# Side-chain substitutions in a minibinder against leucyl/phenylalanyl-tRNA--protein transferase

The target was leucyl/phenylalanyl-tRNA--protein transferase from a Flavobacteriales bacterium.

Target sequence: MHHGDGLYLHDPDPRAIFPLDQLRPNARLSRYIRSNGYGCTMDTAFEAVMRACADRPERWISEGMVQAYVDMHKQGHALSVEVWQQGVLVGGLYGVKLGRAFFGESMFSRKPNASKAAFYHLVDHLREHGYDLFDTQYLNAHTRSLGAVEVPRSVFRQRLYAALEDQRACRTTSGIVR

Starting binder sequence: MIYRLEIEQLDDGIVEARIVDVDSGEIVGTLEFDDDDSFESALSEILLEVIRLFGIRPSDFRFERIR

Structure prediction before any mutation:
Amino acid sequence: MHHGDGLYLHDPDPRAIFPLDQLRPNARLSRYIRSNGYGCTMDTAFEAVMRACADRPERWISEGMVQAYVDMHKQGHALSVEVWQQGVLVGGLYGVKLGRAFFGESMFSRKPNASKAAFYHLVDHLREHGYDLFDTQYLNAHTRSLGAVEVPRSVFRQRLYAALEDQRACRTTSGIVR
Amino acid sequence: MIYRLEIEQLDDGIVEARIVDVDSGEIVGTLEFDDDDSFESALSEILLEVIRLFGIRPSDFRFERIR
């Protein structure tokens, strides 16, 4: 048994998010996904998606971390999106969910646009389930291409607290939900 | 800002997680969990609570053994 482990935690300022109300796939992408027979599922291959995201130069994930995320998934605090083509896993993404916040962890694409197919499937899911915050931590060329924007850390924290103090479904039909 | 999450298994099956400011070395928070049967189970609980407190993306975690 290991005795004492440590992790580095980054609390960036500014913080990058995906503005859920502004994310739209274009018709060209939609046609591409359809004509190439990409199909999406959720939560059917969480560990495989996670390991596929780490299958890159300079990416590494310990077995302990894999098991911790699998446990989060079993508890309902993580999700995955799988993209299939003729039974083969060709793309996907995964992340952590808490309250009305989703923390995007990683994505992979083994065929063109497969990660984008997963991404927009996720966006639809998050909107349908009333999520308020889609975190991606840092802005880079990839997340910018998907529409990520930066916000000050103080703004991010305010939105996060609101999303985590979600009293959820019991108040949406009988009271003020702001 | 960068924090270090230090995780130590104590006597009696208690797992202590300390949140340390990397620059100052100050402990800014401490979490304690009952270790049920595995480090992995305690780790998931610790990670979820850290995400709640700091809103970080867990894929940037790096394990670091402490004494």

Every structure and effect on binding described here came from computation rather than experiment.

## 1. Position 57

Changing the binder's R to Q at position 57 left predicted binding about the same. This loop arginine had packed against target E105 and Q137 and hydrogen-bonded to Q137, whereas glutamine lay against target F103. The arginine's contacts thus seemed replaceable here, although R57 was retained.

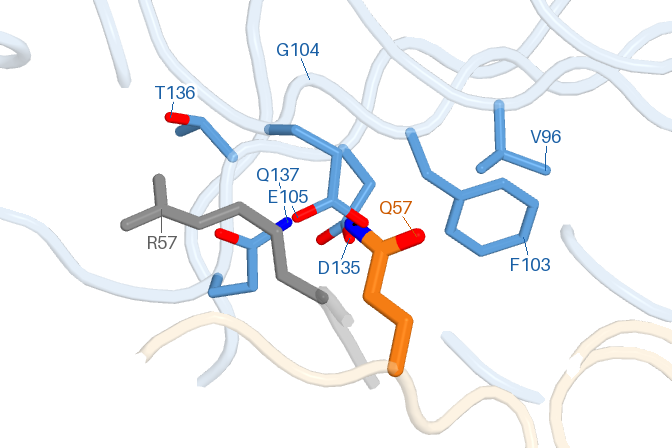
R to Q at binder position 57 near target F103, E105 and Q137, with the old side chain gray, the new one orange and target residues blue. The close-ups each come from a single predicted structure, whose polar contacts are dashed; only those that persist from model to model count as bonds in the text.

## 2. Positions 2, 3, 55 and 63

A design combining I to V at position 2, Y to F at 3, G to K at 55 and F to N at 63 underperformed in silico and was discarded. It could not be placed reliably on the target. Originally, I2 had packed against target Y8 and H10, while the backbones of Y3, G55 and F63 had bonded to target L9, R15 and G6, respectively. No single substitution could be blamed.

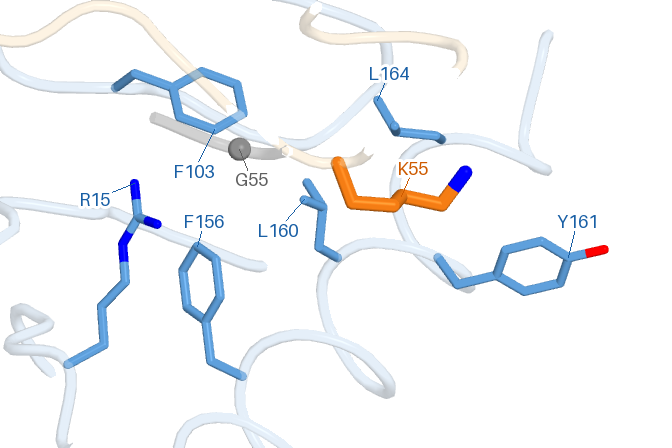
G to K at position 55, with target R15, F103 and Y161.

## 3. Position 51

Substituting I to Y at position 51, in the binder's helix, was computed to be favorable. Isoleucine had offered only nonpolar contact with target V96, L98 and F103. Tyrosine kept V96 and F103 and added hydrogen bonds to target Y69 and E105, suggesting that this greasy site also rewarded a polar tip. This became the best design so far.

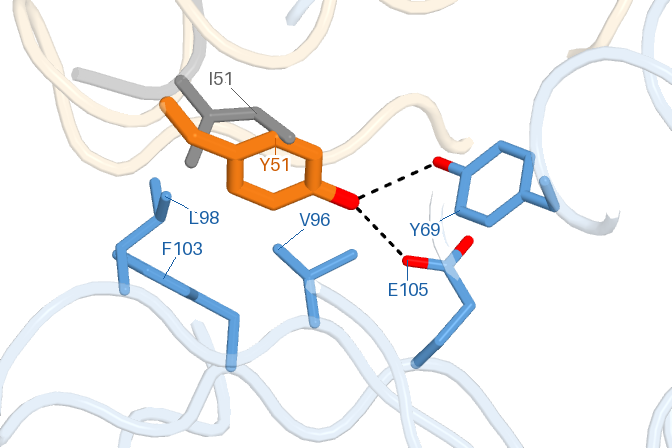
I to Y at position 51, with target Y69, V96, F103 and E105.

## 4. Position 57

The substitution R to F at position 57 was predicted to be tolerated, with no clear gain. Phenylalanine gave up hydrogen bonds to target G104, E105 and Q137, but packed against target H10, P12, R15, Q137 and Y138 and paired its backbone with H10. The exchange apparently balanced, and arginine stayed.

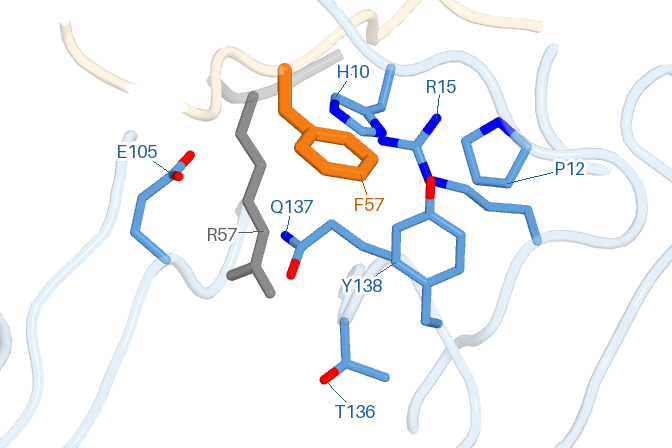
R to F at position 57, with target H10, P12, R15 and Y138.

## 5. Positions 1, 53, 60 and 62

Together, M to Q at position 1, L to F at 53, D to Q at 60 and R to H at 62 made little computed difference and were not kept. Positions 1 and 53 retained backbone hydrogen bonds to target D11 and Y161, which need no particular side chain. Positions 60 and 62 at most grazed the target, before and after.

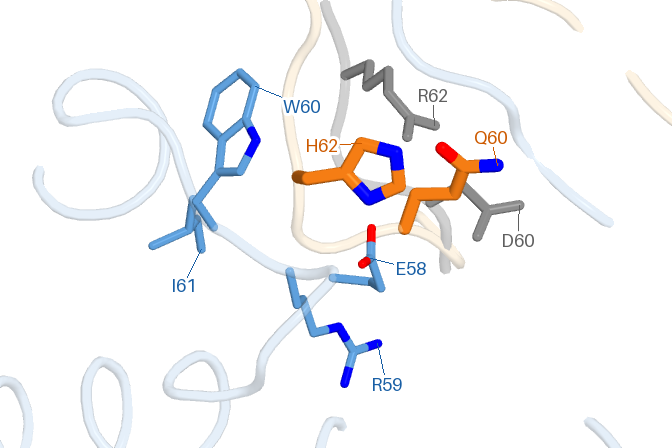
R to H at position 62 and D to Q at 60 near target R59 and W60, with the old binder overlaid on the new pose.

## 6. Position 4

With R to A at position 4, the binder was about as likely to bind, by the model. This strand residue lost contact with target G6 but still touched target Y8, so its length and charge appeared dispensable. The substitution was not adopted.

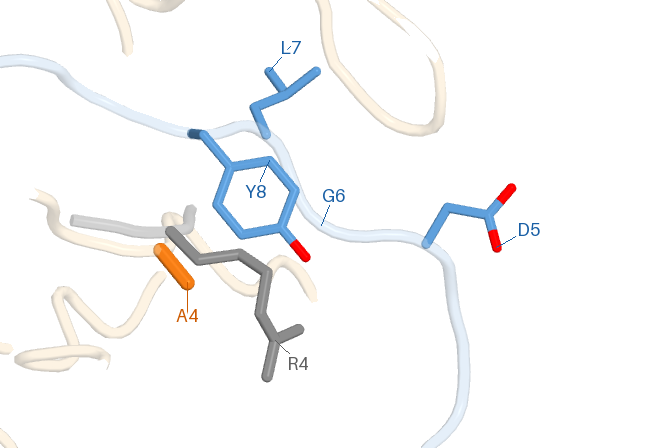
R to A at position 4, with target G6 and Y8.

## 7. Position 64

Shortening E to D at position 64 was predicted to be advantageous and was carried forward. Neither acidic loop residue made lasting contact with the target, so the contacts did not explain the gain.

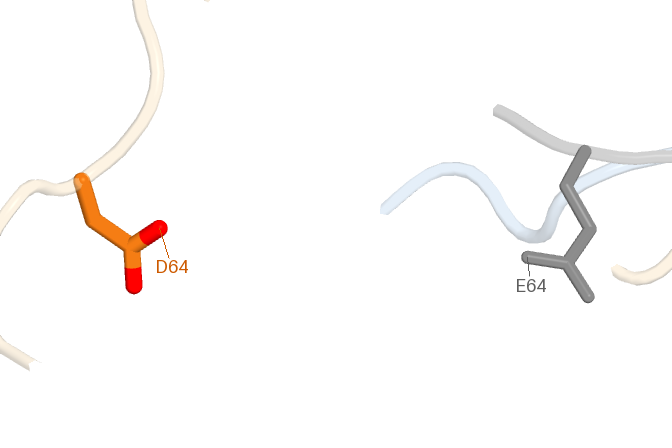
E to D at position 64, with the old binder overlaid on the new pose and no target residue close enough to draw.

## 8. Positions 9, 44, 51 and 54

The next design carried Q to R at position 9, S to A at 44, Y to R at 51 and F to L at 54, and it outperformed the best design so far in silico. As the pose shifted, R51 kept the hydrogen bond to target Y69, packed against target V96, L98 and F103, and formed a salt bridge with target E105. A44 lost serine's hydrogen bond to target Q75, L54 preserved a backbone bond to target R157, and position 9 remained off the interface. All four were kept, though this comparison could not divide the credit.

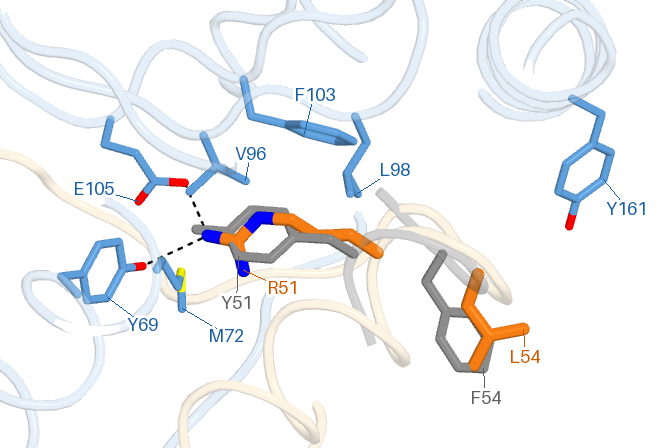
Y to R at position 51 and F to L at 54, with target Y69, F103, E105 and Y161.

## 9. Positions 33, 62 and 64

A binder with F to A at position 33, R to S at 62 and D to Y at 64 was predicted to bind better and became the best design so far. Positions 33 and 62 lost marginal contacts, and position 64 traded a hydrogen bond to target N140, seen in the preceding design, for a glancing contact with target G6. Binder L47 regained target M65, but the contacts offered no clear explanation.

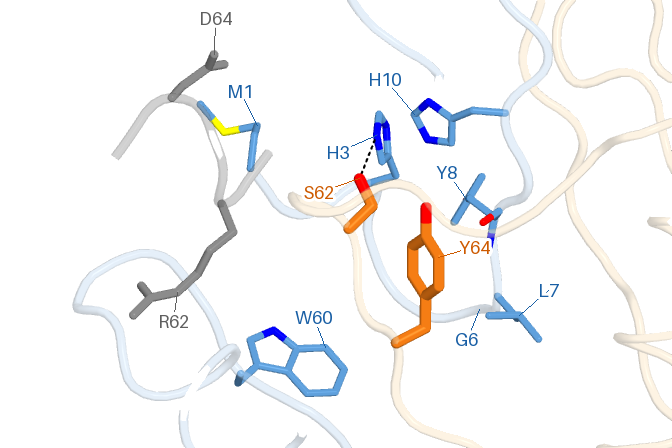
R to S at position 62 and D to Y at 64 near target G6, Y8 and W60, with the old binder overlaid on the new pose.

## 10. Position 51

Reverting R to Y at position 51 was computed to be unfavorable, so arginine remained. Tyrosine reached the same target residues, but a neutral hydrogen bond replaced the salt bridge with E105. The pose shifted, and binder R57 lost its backbone pairing with target H10. This isolated comparison favored arginine, probably because it joined a long nonpolar stem to a positive tip.

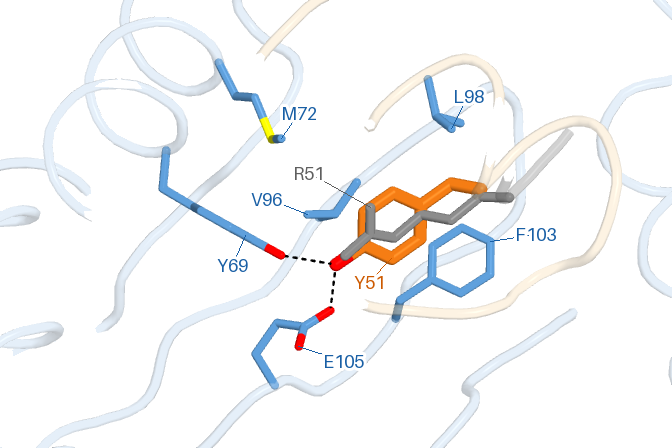
R to Y at position 51, with target Y69, L98, F103 and E105.

## 11. Position 58

The substitution P to A at position 58 was predicted to be severely damaging and was rejected. Proline had packed against target L7 and L9, whereas alanine only brushed target Y8, L9 and E105 in a shifted pose. The ring plausibly both filled a hydrophobic recess and stiffened the binder's loop.

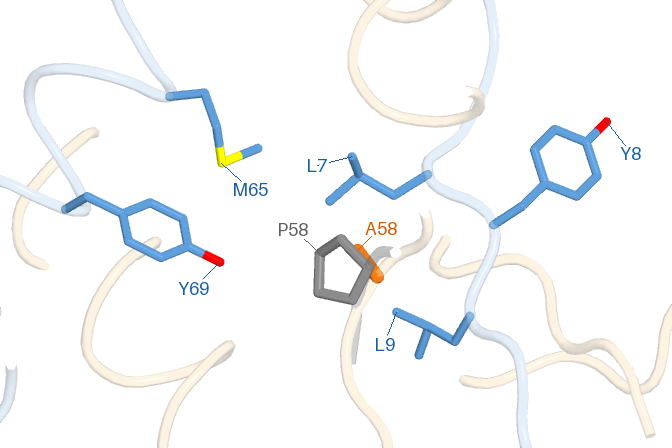
P to A at position 58, with target L7, Y8 and L9.

## 12. Positions 51, 56, 57 and 61

Combining R to V at position 51, I to V at 56, R to E at 57 and F to I at 61 made the binder far less likely to bind, by the model. V51 could not bond to target Y69 or E105. Position 57 lost its salt bridges with target E105 and D135 and placed a negative charge beside E105. V56 kept isoleucine's contacts, and binder I61 gained packing against target I61, M65 and Y69. Replacing both arginines near an acidic patch was a plausible cause, though not isolated, and the set was dropped.

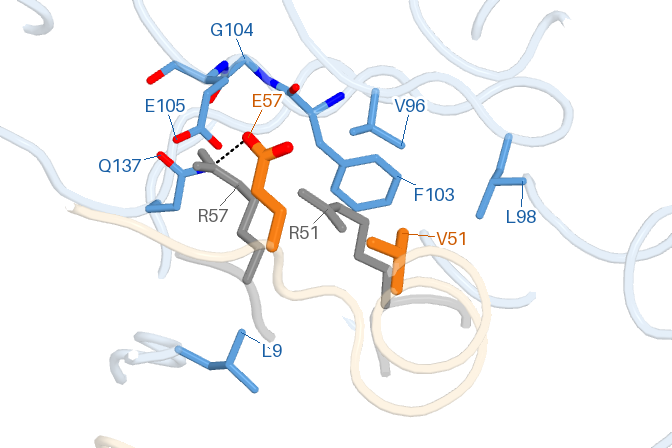
R to E at position 57 and R to V at 51, with target F103, E105 and Q137.

## 13. Position 47

The design with L to Y at position 47 underperformed badly in silico and was set aside. Leucine had fitted against target M65 and M72. Tyrosine touched target L7, A68, Y69 and M72, but the pose moved and binder L43 and V50 lost their packing. The ring was probably too bulky for this part of the helix face.

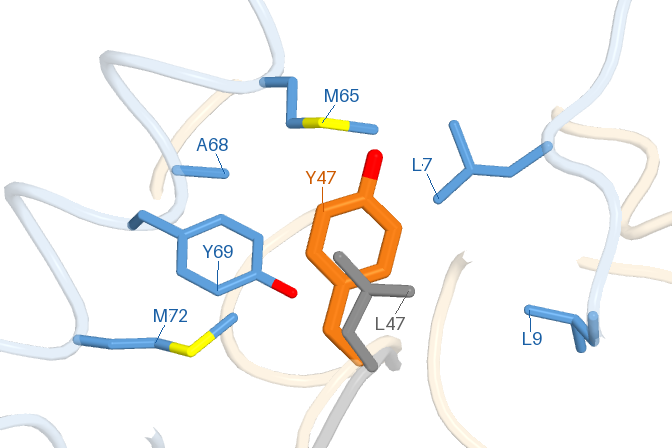
L to Y at position 47, with target M65, A68, Y69 and M72.

## 14. Positions 17, 51 and 63

With A to G at position 17, R to Y at 51 and F to V at 63, the binder was predicted to bind worse, and none was kept. Positions 17 and 63 had no stable target contact in either form. Y51 again forfeited the salt bridge to target E105 as the pose shifted, echoing design 10, although the other substitutions may have contributed.

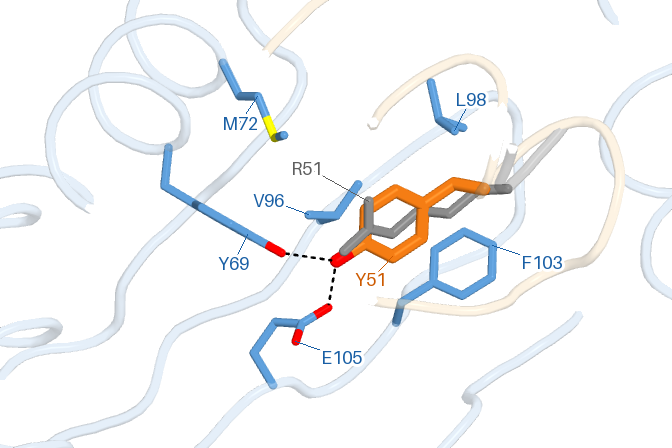
R to Y at position 51, with target Y69, V96, F103 and E105.

## 15. Position 54

Trimming L to A at position 54 was computed to be strongly unfavorable, and leucine stayed. The backbone hydrogen bond to target R157 disappeared, leaving faint contacts with target D11, R157, L160 and Y161. Since phenylalanine and leucine had both supported that bond, a large hydrophobic side chain may have held the helix end in place.

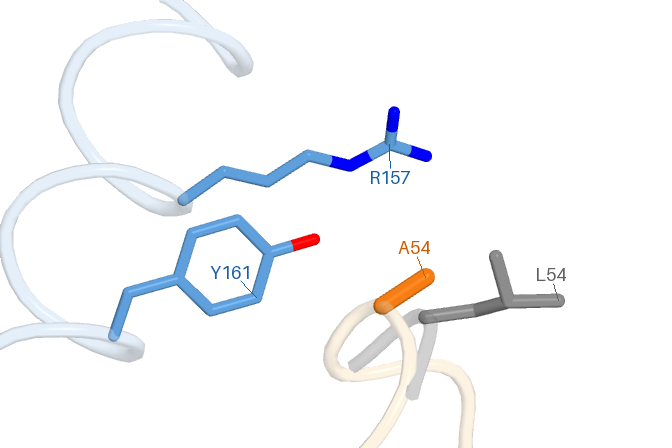
L to A at position 54, with target R157 and Y161.

## 16. Positions 3, 43, 48 and 67

Introducing Y to F at position 3, L to Y at 43, L to K at 48 and R to T at 67 was predicted to be highly damaging. No dependable binding arrangement emerged, and the design was abandoned. L43 had rested on target A68, and L48 on target M72 and H77, so added bulk or charge may have disrupted that face. R67 had been peripheral. Y3 had paired with target L9, and its substitution also appeared in design 2, but was never tested alone.

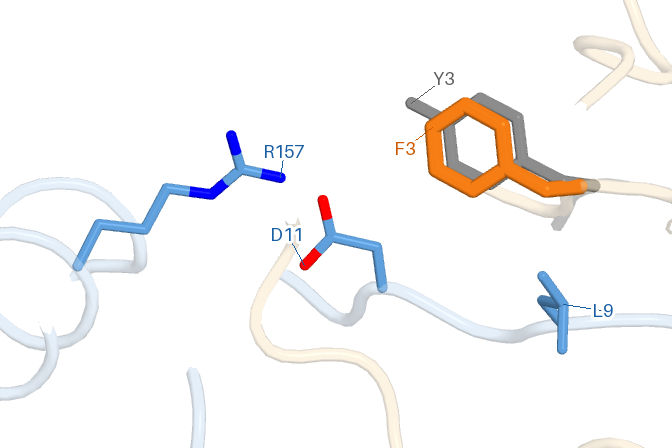
Y to F at position 3, with target L9, D11 and R157.

## 17. Position 12

Lengthening D to E at position 12 was computed to be roughly neutral and was not adopted. Neither loop residue engaged the target steadily, consistent with the lack of effect.

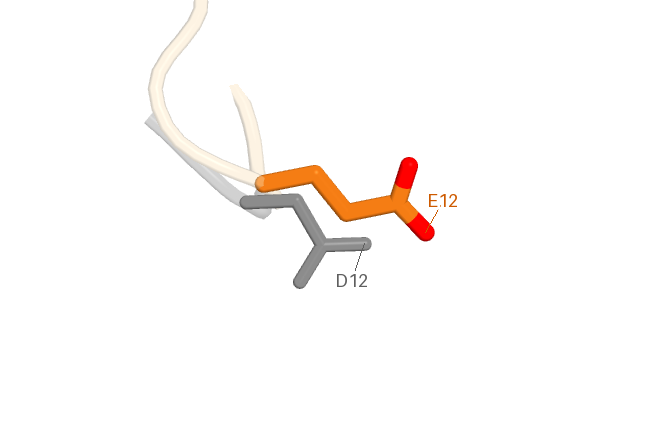
D to E at position 12, with no target residue close enough to draw.

## What the predictions favored

Design 9 was the best overall, with a confidently modelled interface and far better predicted binding than the starting binder.

Final binder sequence: MIYRLEIERLDDGIVEARIVDVDSGEIVGTLEADDDDSFESALAEILLEVRRLLGIRPSDFSFYRIR

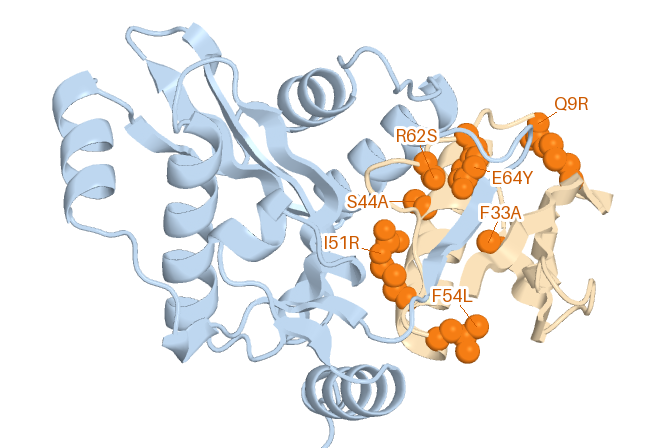
The final complex, with the target pale blue, the binder pale orange and side chains differing from the start as orange spheres.

The modelled interface rested on backbone pairing of binder positions 1, 3 and 5 with target D11, L9 and L7, and on a helix presenting L43, A44, L47 and L48 to target M65, A68, M72 and H77. The predictions favored leucine at 47, a large hydrophobic residue at 54, and proline at 58 against target L7 and L9. At 51 they preferred arginine, which covered target V96, L98 and F103 while reaching Y69 and E105. Position 57 accepted glutamine or phenylalanine in earlier designs.

The predictions argued against tyrosine at 47 and alanine at 54 or 58. Less certainly, because these came only in combinations, they disfavored a negative charge beside target E105 and added bulk or charge at binder positions 43 and 48.